# Designing a minibinder against a bacterial hexapeptide transferase

The target is a bacterial protein of the transferase hexapeptide family, and the sequence used here may cover just one domain of it.

Target sequence: MGVNCNFYKTKIGRFCSISSDVKLINGNHPSSKFVSTHPAFYSVMGQAGFSYTSEQLFKENLYYCEEKDVILNIGNDVWIGQAVMIMEGISIGDGAIIASGAIVTKNVEPYTIVGGVPAKEIKKRFSETQISFLLNEKWWEYSNEKLEENYYLFRDIDIFVKKRD

The binding site spans several strands and their adjoining loops. A 91-residue minibinder lies against it, making contact through its first two helices.

Starting binder sequence: GHHFFRSPRRRELRRLVADHLDEILERGAARDPARYRASMQRLIYLFARAIRNESIEQLREAYREAQRLLGDGDFAAEIAEAGDRIVRAAQ

Structure prediction before any mutation:
Amino acid sequence: MGVNCNFYKTKIGRFCSISSDVKLINGNHPSSKFVSTHPAFYSVMGQAGFSYTSEQLFKENLYYCEEKDVILNIGNDVWIGQAVMIMEGISIGDGAIIASGAIVTKNVEPYTIVGGVPAKEIKKRFSETQISFLLNEKWWEYSNEKLEENYYLFRDIDIFVKKRD
Amino acid sequence: GHHFFRSPRRRELRRLVADHLDEILERGAARDPARYRASMQRLIYLFARAIRNESIEQLREAYREAQRLLGDGDFAAEIAEAGDRIVRAAQ
């Protein structure tokens, strides 16, 4: 992970490459309604290390998965370019590539390259059949031993998908 | 009523608001991408907050700020009209 990245309650999969200055744009303190912006007065989430209230008085974030306390989900084998901004409450699919400077406001599908402001699909990395194979194979879940025995198959998608068993 | 998600179609309304945010960002970036980047971060924050809290008041605030930061003449009027349409649909 590069320097000056700002992630909060973000799940990040395996084998990701995240460049510098990547930022999650999250919800903050509700300064327009509370007398103090100090989180001890309106949140039980512990941002200040203590709280005067046992009740959450304001929804602070738009969640990807509230049950798992995940605001942003970043899958496996994701590459994120420098100075990318990401809206809260979304998912970046396995194998996605986010071009430098992009502003991501919606879910990114697996194995999709996106870029620009707002980020839009530039292309898919592989054919639909190859993507389906990769998502079912879930090679990022291989044991270290299996990875060491099979690393040479990762050189070419056509070789990888012909692998059996 | 202070909350804009009275409809059983609240997922559709969230999507519509997010689509308008994208259009605002795209139009703003086309005009002056370097100057508007900090403004875009603020707009993303305001729209995300309005969506999370399902608040008509916060949605109106987000649209007013978009007009102020990115709009001039016709574009500002387009943002206002779209915002009014969305706020009416949410009520």

On the target, the strands present I25, M85 and M87, along with K23 and K120. The loops add the nonpolar L62, I103, V117 and P118, polar and charged side chains such as E88, T105 and K106, and accessible backbone at A83 and G101.

All structures and binding effects described here are computed predictions, not laboratory measurements. Each trial makes one or more swaps in the binder and is compared with the baseline, meaning the best design up to that point.

## Trial 1: M40->F/N53->S

Both swaps fall in the binder's helix 2, where M40 rests against target I103 and V117, and N53 touches target F58.

Computed binding goes up, and both swaps enter the baseline. F40 has the same partners as the methionine, while S53 makes no lasting contact with the target. A rigid aromatic ring may cover this hydrophobic patch better than a flexible chain, but the swaps come together, so neither can be given the credit.

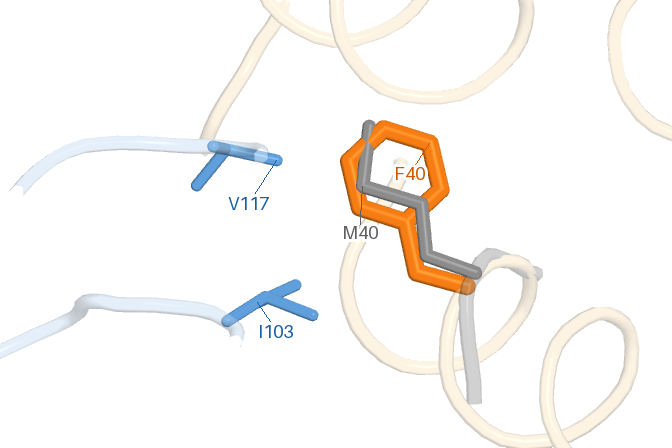
M40->F beside target I103 and V117, with the old side chain in gray, the new one in orange and target residues in blue. Only one of the repeated predictions is pictured each time, with dashes for its possible hydrogen bonds; the text counts only contacts that most of the models share.

## Trial 2: L25->F

Binder L25, in helix 1, sits against target P118. Phenylalanine keeps the position hydrophobic and adds bulk.

The modelled interface deteriorates, so L25 stays. F25 still meets P118 and also reaches target I103 and T105, so the contacts alone do not explain the decline. One possibility is that the ring crowds the space between helix 1 and the target.

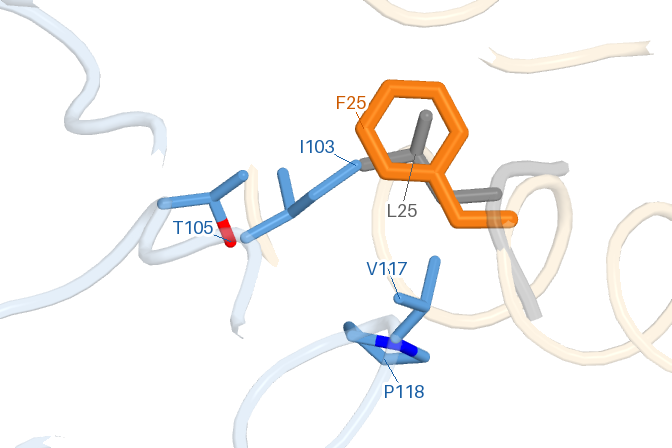
L25->F with target I103, T105, V117 and P118.

## Trial 3: D22->R/I44->V

In helix 1, binder D22 forms a hydrogen bond to target T105 and a salt bridge with K106, and it also touches P118. In helix 2, binder I44 lies on target I25 and M87.

Computed binding goes down sharply, and neither swap is kept. The binder can no longer be placed reliably on the target. Reversing a charge beside a lysine seems more disruptive than trimming a methyl group, although this trial cannot separate the two.

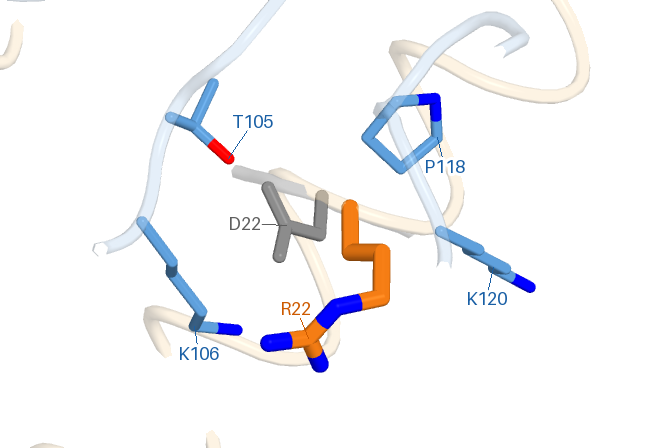
D22->R, with the variant overlaid on the baseline pose, near target T105, K106, P118 and K120.

## Trial 4: D22->R

Here the arginine comes alone, replacing the aspartate that engages target T105, K106 and P118.

The modelled interface deteriorates severely, and the baseline keeps D22. The binder's placement is again uncertain, so this swap is enough to cause a large loss without I44->V. The likely reason is that a long, positive side chain now faces target K106, turning attraction into repulsion. The effect of valine at binder position 44 remains unknown.

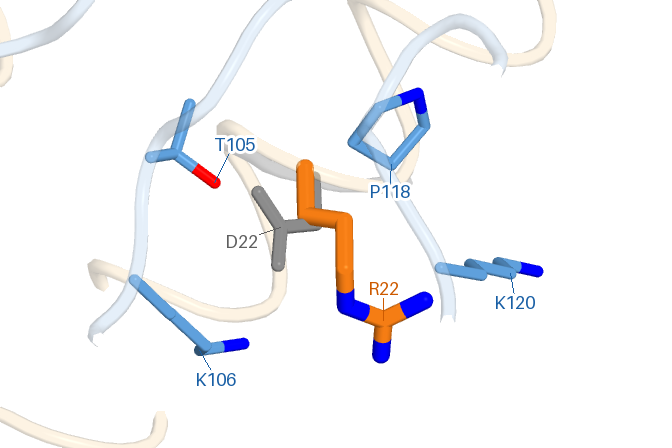
The single D22->R variant superimposed on the baseline pose, with target T105, K106, P118 and K120.

## Trial 5: R37->E

Binder R37 extends from helix 2 to hydrogen bond with the backbone of target A83 and G101, lying along M85, G101 and I103. Glutamate is shorter and oppositely charged.

Computed binding goes down by a wide margin, and the swap is dropped. No dependable bound arrangement emerges. Arginine can donate hydrogen bonds to backbone carbonyl oxygens and glutamate cannot, so the swap probably removes an anchor for helix 2.

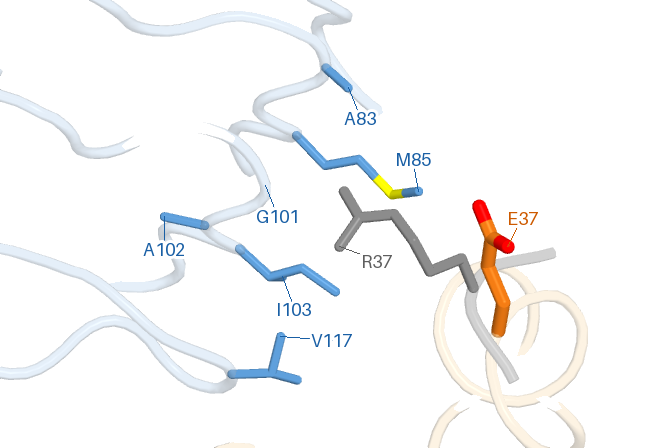
R37->E among target A83, M85, G101, A102, I103 and V117.

## Trial 6: R37->I/Q41->M

Two polar residues of helix 2 become hydrophobic. Binder R37 bonds to the target backbone at A83 and G101, and binder Q41, a turn further along, leans on target I25 and M85.

The result is a steep deterioration of the modelled interface, and both swaps are discarded. The prediction is too uncertain to assign new contacts. Isoleucine might suit the nearby target M85 and I103, but its side chain offers no hydrogen bonds. That loss is a plausible cause, though a contribution from M41 cannot be excluded.

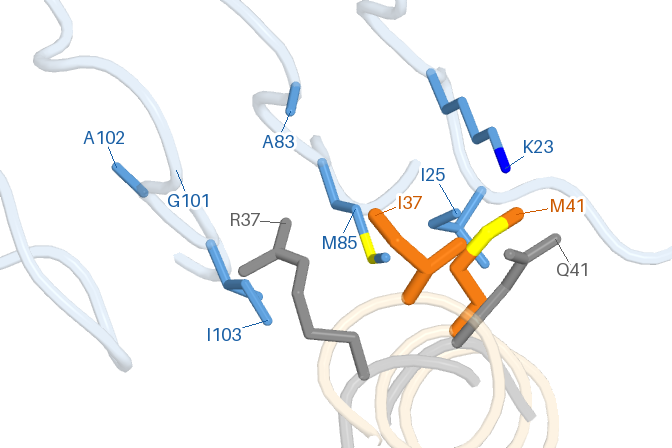
R37->I/Q41->M overlaid on the baseline pose, with target K23, I25, A83, M85, G101, A102 and I103.

## Trial 7: D22->P

Proline takes the place of binder D22, the helix 1 residue that bonds to target T105, pairs with K106 and touches P118.

Computed binding goes down, though less than with arginine, and D22 is retained. This variant also lacks a trustworthy position on the target. Proline can supply neither the salt bridge nor the side-chain hydrogen bond, and it may distort the helix. Its milder penalty could reflect the fact that it brings no positive charge toward target K106.

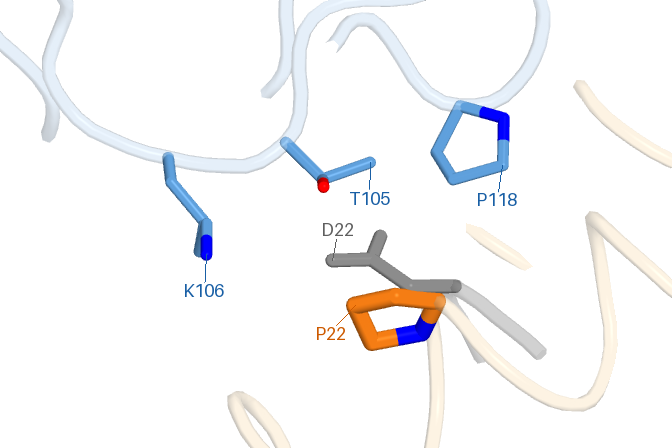
D22->P next to target T105, K106 and P118.

## Trial 8: Q41->E

Binder Q41 lies across target I25 and M85. Glutamate has nearly the same shape but carries a negative charge.

The modelled interface improves, and E41 joins the baseline. It preserves the contacts with I25 and M85 and adds a salt bridge to target K23. Nearby, binder I44 now reaches target I103, and binder Y45 reaches target H29. The gain probably comes from pairing with the lysine while leaving the existing packing intact.

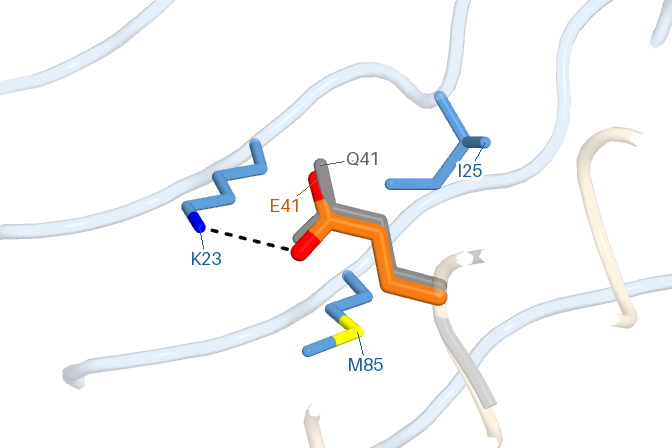
Q41->E with target K23, I25 and M85.

## Trial 9: I44->A

In the baseline, binder I44 nestles among target I25, M87 and I103. Alanine cuts its side chain back to a methyl group.

Computed binding goes down substantially, so I44 stays. A44 reaches only I25. Binder Y45 also loses touch with target H29, while binder R37 gains a packing contact with target G101. The small side chain probably leaves a gap over a hydrophobic surface that isoleucine covers well.

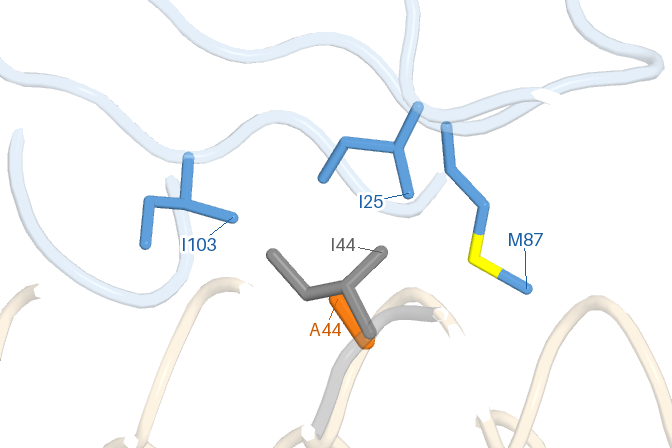
I44->A facing target I25, M87 and I103.

## Trial 10: H20->F

Binder H20 sits in helix 1 and has no consistent contact with the target. The swap exchanges its polar ring for a nonpolar one.

Computed binding goes up, and F20 is carried forward. The phenylalanine has no regular partner on the target either, so direct contacts do not account for the gain. It may stabilize the binder's own fold, but that is conjecture.

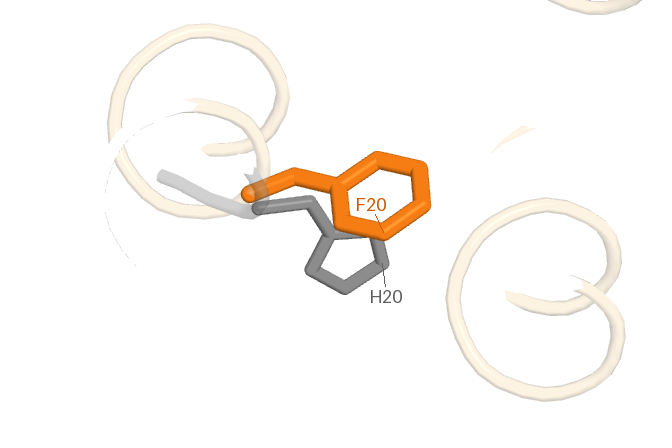
H20->F, with no target residue near enough to be drawn.

## Trial 11: A48->S

Binder A48, in helix 2, tucks against target M87 and E88. Serine adds a hydroxyl group to this small side chain.

The modelled interface deteriorates, and the baseline keeps A48. S48 still touches E88 and forms a hydrogen bond to it, but loses M87, which binder L21 now contacts. The new bond may not repay the cost of stripping water from the hydroxyl and giving up a nonpolar contact at this position.

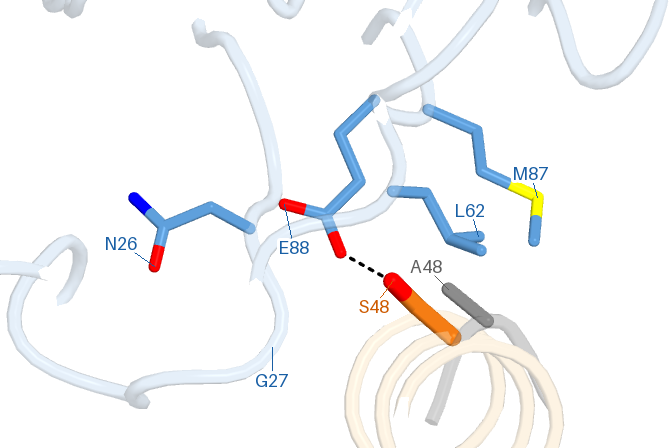
A48->S surrounded by target N26, G27, L62, M87 and E88.

## Trial 12: F4->L/I44->A

Binder F4 lies in a loop near the start of the chain and has no stable partner on the target. Binder I44 covers target I25, M87 and I103.

Computed binding goes far down, and neither swap is adopted. L4 makes no sustained contact, and A44 retains only I25. Binder F40 loses target V117, and binder A48 loses target M87. Elsewhere, binder R6 hydrogen bonds to the backbone of target Y64, and binder R14 touches target L62 and bonds to the backbone of G89. Given trial 9, the alanine is the likely cause, and the new contacts apparently fail to make up for it.

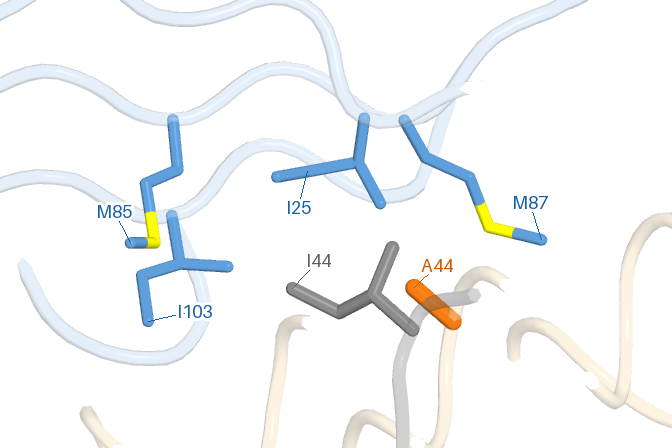
I44->A in the double variant, with target I25, M85, M87 and I103.

## Trial 13: I44->A

The alanine swap is now made alone on the baseline containing F20, where binder I44 meets target I25, M87 and I103.

The modelled interface deteriorates greatly, and I44 remains. A44 again touches only I25, and the binder shifts on the target. In helix 2, F40, E41 and A48 lose target V117, M85 and M87, respectively. In helix 1, A18, L21 and L25 pick up target K106, M87 and V117. This pattern suggests that the bulk of I44 helps seat the surrounding stretch of helix 2.

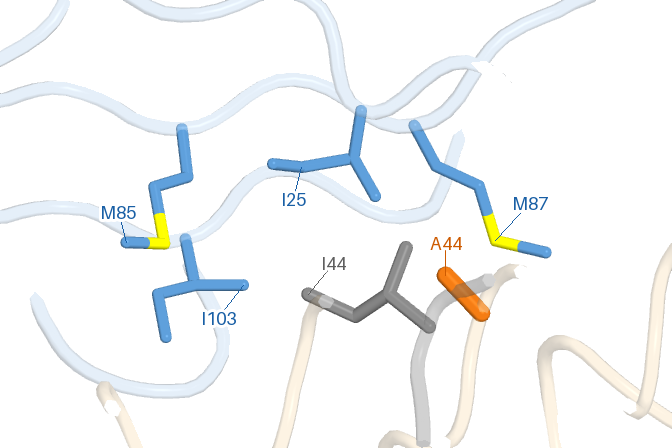
The single I44->A swap with target I25, M85, M87 and I103.

## Trial 14: R37->A

Binder R37 hydrogen bonds to the backbone of target A83 and G101 and runs alongside M85 and I103. Alanine removes both its charge and most of its length.

Computed binding goes down heavily, and the swap is rejected. A37 only grazes M85, and the binder moves from its baseline position. Since alanine is neutral, the earlier loss with glutamate need not stem from negative charge alone. Losing the arginine's reach and hydrogen bonds appears to be enough.

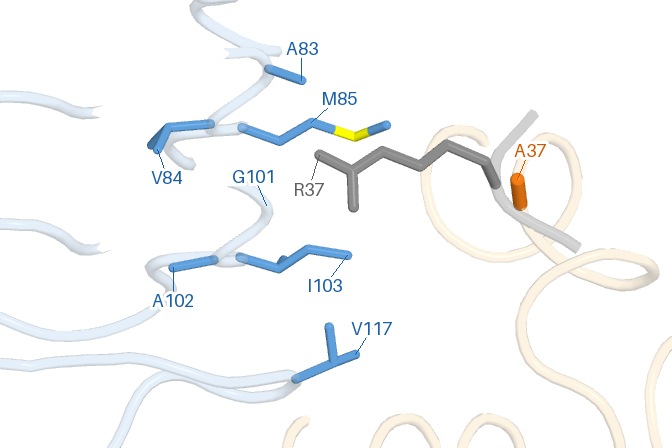
R37->A with target A83, V84, M85, G101, A102, I103 and V117.

## Trial 15: R37->Y

Tyrosine, which is large and can donate a hydrogen bond, replaces binder R37 where it meets target M85, I103 and the backbone of A83 and G101.

The modelled interface deteriorates markedly, leaving R37 in place. Y37 keeps the backbone bond to A83 and the contact with M85, but loses G101 and I103. A rigid ring with a single hydroxyl probably cannot bridge the target loops as arginine's flexible chain and broad guanidinium group do. That reading also fits glutamate, isoleucine and alanine.

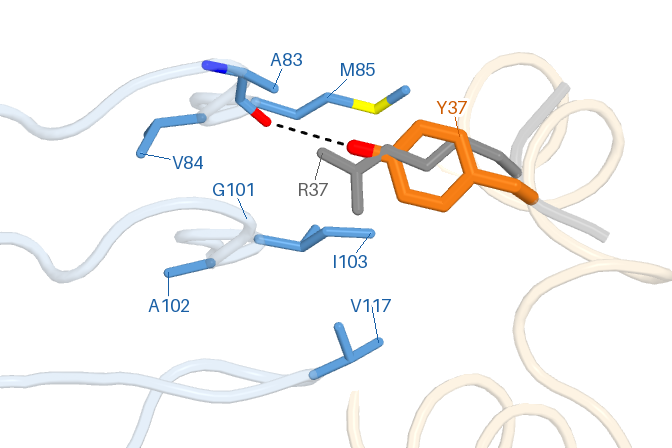
R37->Y beside target A83, V84, M85, G101, A102, I103 and V117.

## The final design

The best design is the baseline set in trial 10, which carries H20->F/M40->F/Q41->E/N53->S. Its computed binding is far above that of the starting binder, and its interface is predicted with confidence.

Final binder sequence: GHHFFRSPRRRELRRLVADFLDEILERGAARDPARYRASFERLIYLFARAIRSESIEQLREAYREAQRLLGDGDFAAEIAEAGDRIVRAAQ

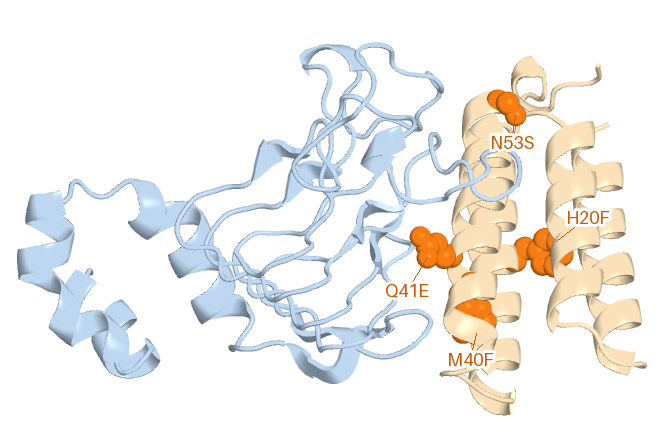
The whole final complex, with the target in pale blue, the binder in pale orange and the side chains that differ from the start as orange spheres.

## What this target wants from a binder

The predictions favor a well-filled hydrophobic contact supported by specific polar anchors, with the clearest dependence on binder positions 22, 37 and 44. At 22 they favor aspartate, which engages target T105 and K106. At 37 they favor arginine, which links the backbone of target A83 and G101. At 44 they favor a hydrophobic side chain with the bulk of isoleucine, enough to span target I25, M87 and I103.

Glutamate is preferred to glutamine at binder position 41, near target K23. Leucine fares better than phenylalanine at 25, and alanine better than serine at 48. Phenylalanine at 40 fits over target I103 and V117, though its predicted benefit is seen only together with N53->S, and phenylalanine at 20 helps with no evident contact. In the final model, binder D19, E26 and R52 also form salt bridges with target K106, K120 and E88, respectively, but their importance is untested.

The predictions argue against arginine or proline at 22, against replacing the arginine at 37, and against shrinking 44 to alanine. They also caution against judging a swap by its new contacts alone, since both the larger ring at 25 and the added hydrogen bond at 48 come with lower computed binding.